User: The target is a bacterial HigB family toxin, from a type II toxin-antitoxin system. Where on it does my antibody Fv sit?

Target sequence: MRIFFMRIVSRKAVREATAEHPEWGASLNAWYKIAKNADWKNFADVRNSWKNSDVVGRFVVFDISHNRCRLIATIKYKWRMVYIRRVLSHAEYDEEEWQKS

Starting design: VH: QVQLQQSGPEVVKPGASVKMSCKASGYSITRNFMHWVRQKPGQGLDWIGYILRSMGDIDYDEKFKGKATLTSDTSTSTAYMELSSLRSEDTAVYYCARQSFRPREKAGFDYWGQGTLVTVSS VL: DIVMTQSPDSLAVSLGERVTMNCKSSQSLLVSSNNKYLLAWYQQKPGQSPKLLIYWGSTRASGVPDRFSGSGSGTDFTLTISSVQAEDVAVYYCQQFLYPYTFGGGTKLEIK

Reply: The site centres on target V56, G57, R58 and F59, with I72 and Y93 nearby. Around them lie F43, R47 and acidic residues such as D54, D63 and E96. Numbering is sequential along each chain, not a standard antibody scheme. All structures and outcomes here are model predictions, untested by experiment.

User: Heavy-chain F33 in CDR-H1 rests on target V56 and F59, while heavy-chain D110 makes no stable contact. Would I regret ordering F33L/D110E?

Reply: Probably; predicted binding gets worse, so the start remains the running best. The design has no reliable placement on the target. Leucine may cover that hydrophobic patch less well than a ring, though D110E could contribute.

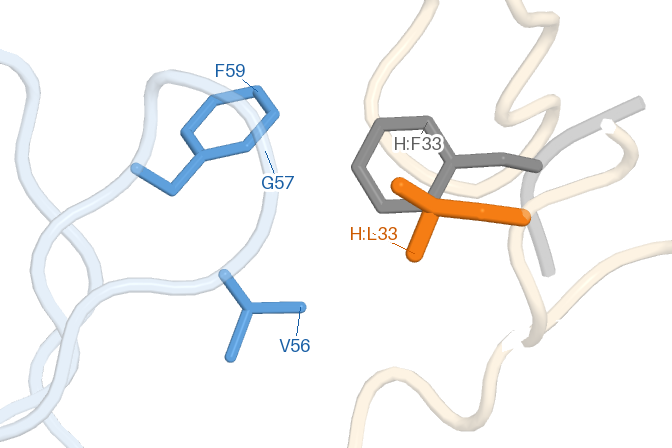
Heavy-chain F33L by target V56, G57 and F59, with the old side chain gray, the new one orange and target residues blue. Each close-up shows one of several predicted models, with close polar atoms joined by dashes; some don't hold up in repeat predictions, and the text doesn't count them.

User: Neither heavy-chain E105 nor A107, in CDR-H3, holds a steady contact. How would you categorise E105K/A107N?

Reply: Affinity-enhancing in the prediction, and both changes carry forward. K105 grazes target E96, while N107 still has no regular partner. Reversing a negative charge near an acidic surface plausibly helps, but neither change is tried alone.

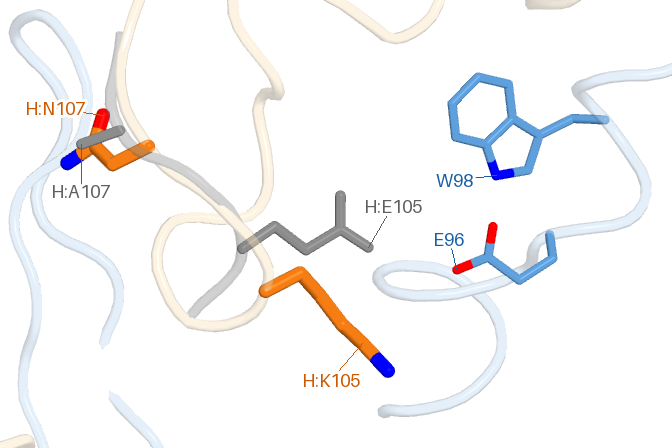
Heavy-chain E105K/A107N with target E96 and W98.

User: Heavy-chain F33 now meets target V56 and G57. Heavy-chain F101 in CDR-H3 nestles against V56, F59, I72 and Y93, with a backbone hydrogen bond to Y93. Would F33W/F101Y give me a better binder?

Reply: No, a far worse predicted binder than the running best. Its position on the target becomes uncertain. A larger ring and an added hydroxyl may be hard to accommodate on this closely fitted, nonpolar surface.

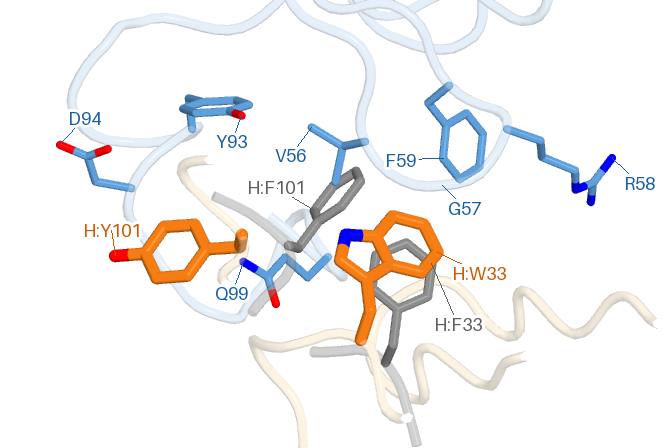
Heavy-chain F33W/F101Y with target V56, F59 and Y93 among the residues drawn.

User: Heavy-chain P103 lies against target D54 and V56, and light-chain S33 brushes R47 and K51. Is P103A/S33N an order I'd regret?

Reply: No, it improves predicted binding and becomes the running best. A103 keeps both contacts and adds a backbone hydrogen bond to target Y93, while N33 has no lasting contact. Alanine has the backbone NH that proline lacks, which may explain the gain, though S33N could share the credit.

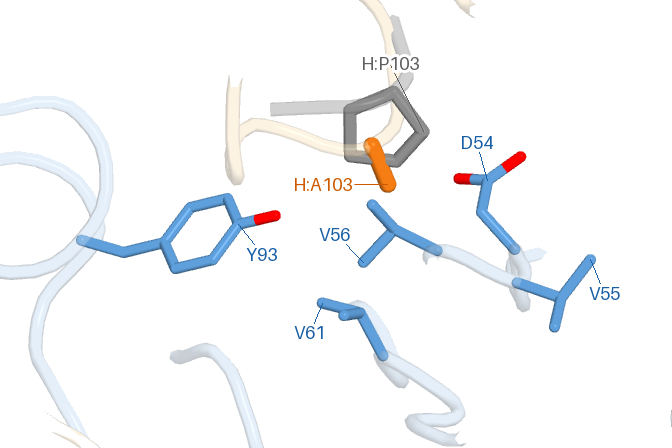
Heavy-chain P103A with target D54, V56 and Y93 among the residues drawn.

User: Heavy-chain R102 touches target D94 and forms a salt bridge with E96. Next to it, A103 has the contacts you just described. Which category fits R102F/A103L?

Reply: Affinity-reducing, as modelled, so it is dropped. F102 leans on target Y93 and D94 but cannot form the salt bridge, and L103 loses its contacts, including the hydrogen bond. Leucine may be too bulky to let the loop settle here.

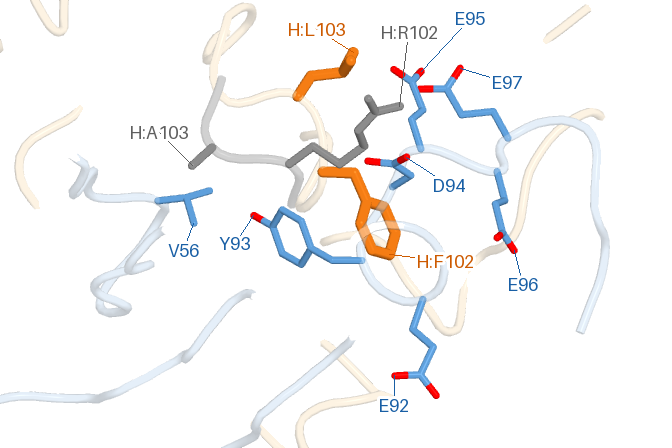
Heavy-chain R102F/A103L with target V56, Y93, D94 and E96 among the residues drawn.

User: Heavy-chain Y50 hydrogen-bonds to target R58, and light-chain Y99 sits against G57 and R58. Would Y50F/Y99I beat the running best?

Reply: No, it is a worse binder in the prediction. I99 keeps both contacts, but F50 only skims R58. Losing the hydroxyl and its hydrogen bond is a likely cost, and losing the ring at light-chain 99 may be another.

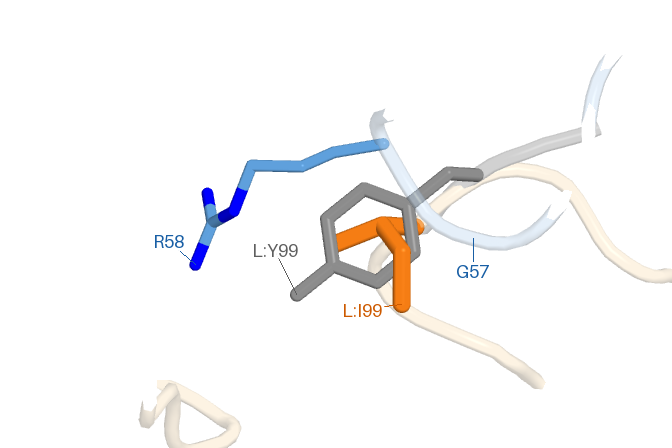
Light-chain Y99I with target G57 and R58.

User: Heavy-chain D59 forms a salt bridge with target R58. Light-chain Y101 touches G57 and hydrogen-bonds to its backbone. Would I regret D59E/Y101G?

Reply: Probably; predicted binding falls far below the running best. E59 keeps the salt bridge, but G101 loses hold of the target. Heavy-chain Y50 also loses its bond to R58, and light-chain Y99 its contact with G57. Removing a whole ring may leave the neighbouring side chains unsupported.

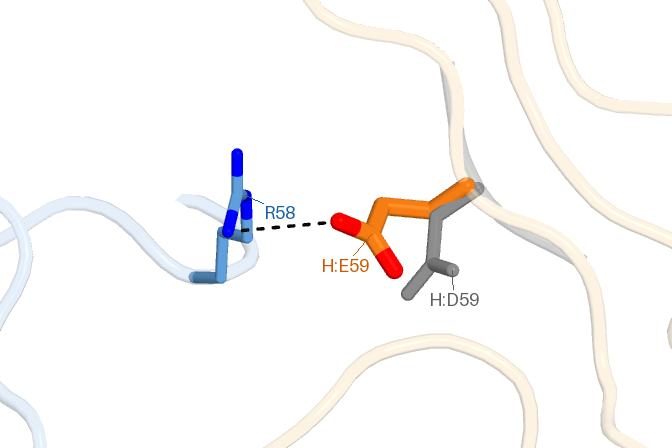
Heavy-chain D59E with target R58.

User: Heavy-chain S54 makes a backbone hydrogen bond with target R86, and F101 occupies the patch of V56, F59, I72 and Y93. How does S54V/F101H classify?

Reply: Strongly affinity-reducing in the model, so the running best stands. No dependable binding arrangement emerges. Histidine is smaller and more polar than phenylalanine, probably a poor match for that patch, and branched valine could also strain CDR-H2.

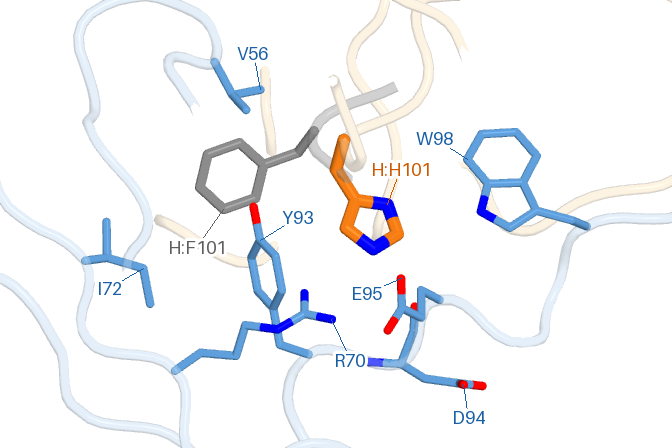
Heavy-chain F101H with target V56, I72 and Y93 among the residues drawn.

User: Heavy-chain L52 presses on target F59, while heavy-chain R98 has no consistent contact. Would L52R/R98T get me a better binder?

Reply: No, one predicted to be much worse than the running best, with no trustworthy docking position. R52 would put a positive charge against a hydrophobic ring, near target R58. Losing R98 might also unsettle the base of CDR-H3.

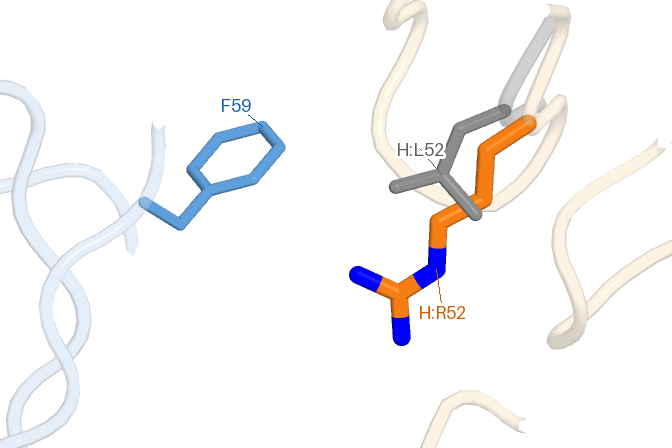
Heavy-chain L52R, laid onto the earlier design's pose, with target F59.

User: Heavy-chain Y27 just reaches target E97, and light-chain Y99 contacts G57 and R58. Is Y27F/Y99L something I'd regret?

Reply: Probably; computed binding gets worse, and neither change stays. Both new residues keep the old contacts. Heavy-chain D57 gains packing against target R58, but light-chain Y101 loses its packing against G57. Together with the Y99I design, this suggests that aliphatic side chains replace this tyrosine poorly, though each comes with a second change.

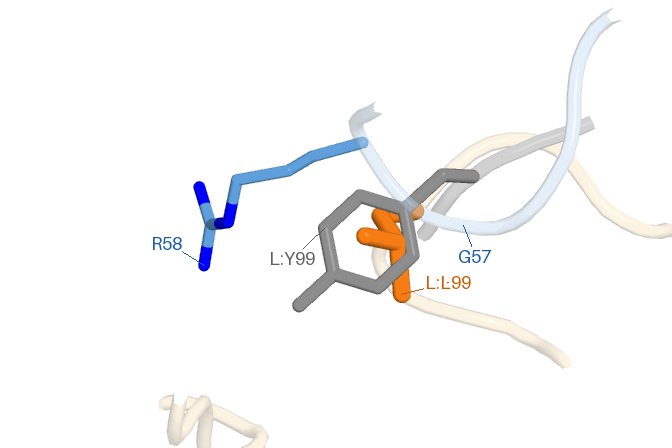
Light-chain Y99L with target G57 and R58.

User: Take heavy-chain Y27 again, at the edge of target E97, with F101 on its hydrophobic patch. What category is Y27R/F101I?

Reply: Affinity-reducing by a large predicted margin, so it is set aside. The model cannot place it with confidence. Designs with tyrosine, histidine and isoleucine at heavy-chain 101 all fare badly, suggesting that both phenylalanine's flat shape and its nonpolarity matter. Y27R could add to the loss.

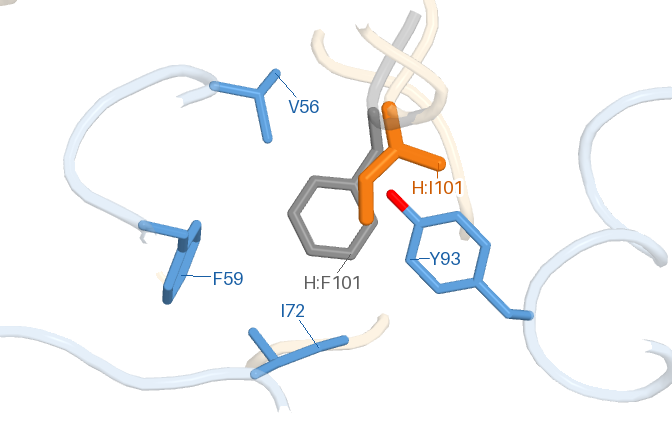
Heavy-chain F101I with target V56, F59, I72 and Y93.

User: Heavy-chain S28 lightly touches target E97 and Q99, and light-chain L98 in CDR-L3 grazes V55. Would S28N/L98F give me a better binder?

Reply: Yes, a better predicted binder, and the new running best. N28 makes no stable contact, while F98 settles against target F43 and V55. The larger ring probably extends the hydrophobic interface, although the pairing leaves the credit uncertain.

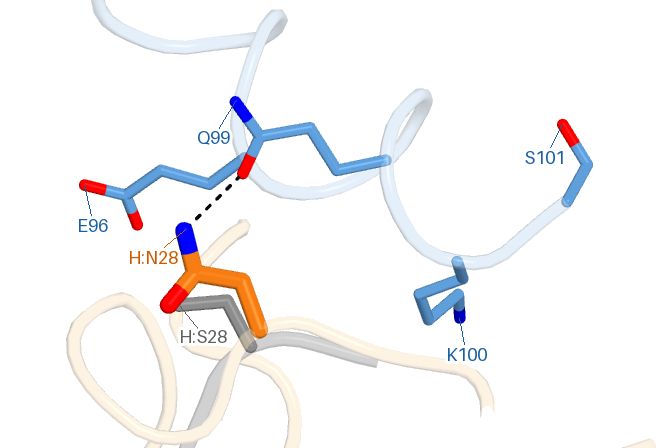
Heavy-chain S28N with target E96, Q99, K100 and S101.

User: Light-chain N34 and F97 both lack regular contact with the target. Would I regret N34D/F97L?

Reply: Not really; predicted binding is about unchanged, and the running best stays. D34 still has no partner, and L97 brushes target G57. Light-chain Y101 loses its hydrogen bond and packing with G57, so the contacts don't explain the even result.

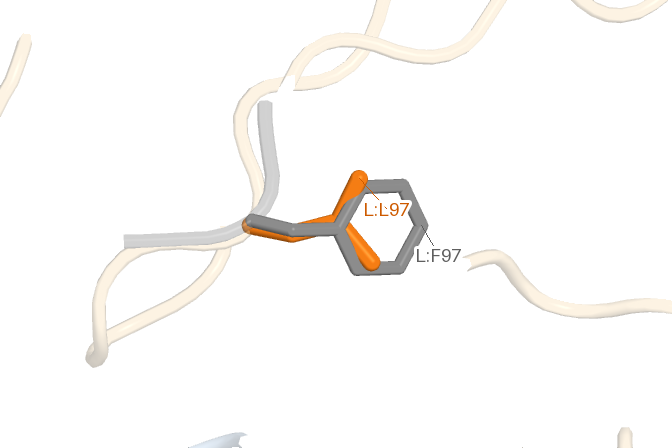
Light-chain F97L, with no target residue close enough to draw.

User: Heavy-chain R31 lies against target E96, and light-chain S32 skims R47. How would you classify R31L/S32R?

Reply: Affinity-reducing, the model predicts, so it is not kept. L31 hardly reaches E96. R32 gains a salt bridge with target D54 but also presses against positively charged R47. That repulsion, or the loss of a positive charge beside E96, may outweigh the new bridge.

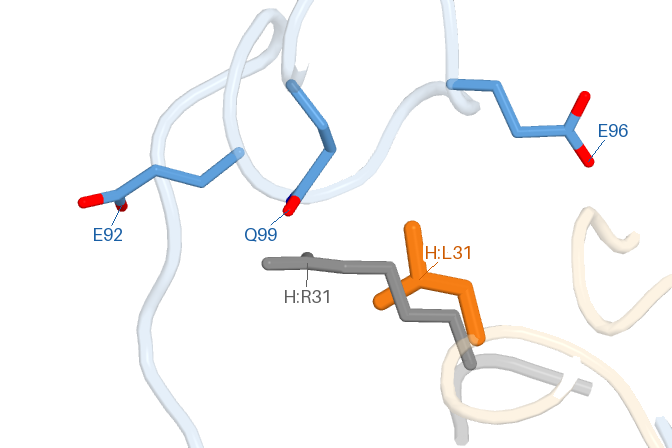
Heavy-chain R31L with target E92, E96 and Q99.

User: Heavy-chain G26 makes faint contact with target Q99, and F33 rests on V56 and F59. Would G26D/F33K improve on the running best?

Reply: No, it is expected to bind far worse, and its placement is unresolved. Lysine would bring a charge onto a nonpolar patch. As with leucine and tryptophan, the fit of phenylalanine seems hard to replace, though G26D may also distort the loop.

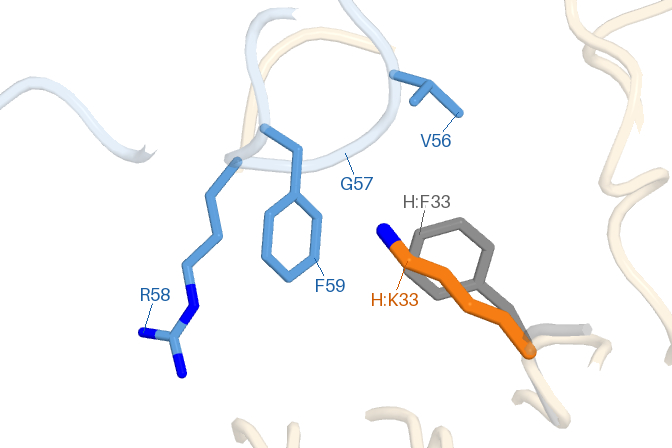
Heavy-chain F33K, laid onto the earlier design's pose, with target V56, G57, R58 and F59.

User: Which design is best overall?

Reply: The one carrying heavy-chain S28N/P103A/E105K/A107N and light-chain S33N/L98F. It is predicted to bind far better than the start, with a confidently modelled interface.

Final design: VH: QVQLQQSGPEVVKPGASVKMSCKASGYNITRNFMHWVRQKPGQGLDWIGYILRSMGDIDYDEKFKGKATLTSDTSTSTAYMELSSLRSEDTAVYYCARQSFRARKKNGFDYWGQGTLVTVSS VL: DIVMTQSPDSLAVSLGERVTMNCKSSQSLLVSNNNKYLLAWYQQKPGQSPKLLIYWGSTRASGVPDRFSGSGSGTDFTLTISSVQAEDVAVYYCQQFFYPYTFGGGTKLEIK

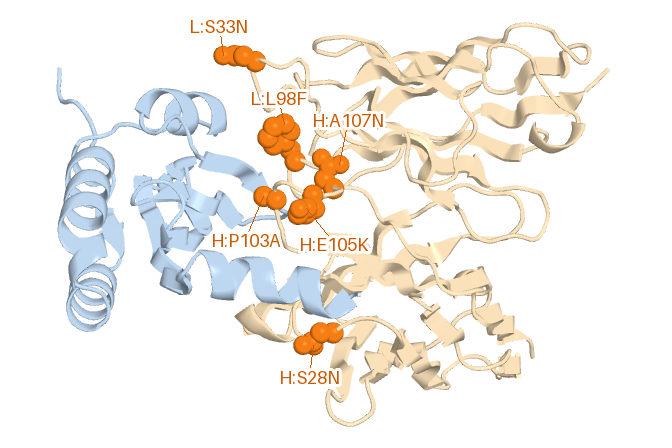
The whole final complex, with the target pale blue, the binder pale orange and side chains that differ from the start as orange spheres.

User: What does this target want from a binder?

Reply: The predictions favor a hydrophobic centre with polar partners around it, although paired changes make each position's role an inference. Phenylalanines at heavy-chain 33 and 101, with nonpolar L52 and M55, cover target V56, F59, I72 and Y93. Light-chain F98 extends that cover to F43 and V55.

Target R58 suits the acidic heavy-chain D57 and D59 and the hydroxyl of Y50, with light-chain Y99 and Y101 lying over G57. A small residue with a free backbone NH at heavy-chain 103 can bond to target Y93. Heavy-chain R104 pairs with target D54 and D63, and positive side chains at heavy-chain 31, 102 and 105 appear to suit the region around E96.

The predictions disfavor replacing either central phenylalanine, putting charge on the hydrophobic patch, adding bulk at heavy-chain 103, removing the tyrosine rings near target G57, or placing arginine against target R47.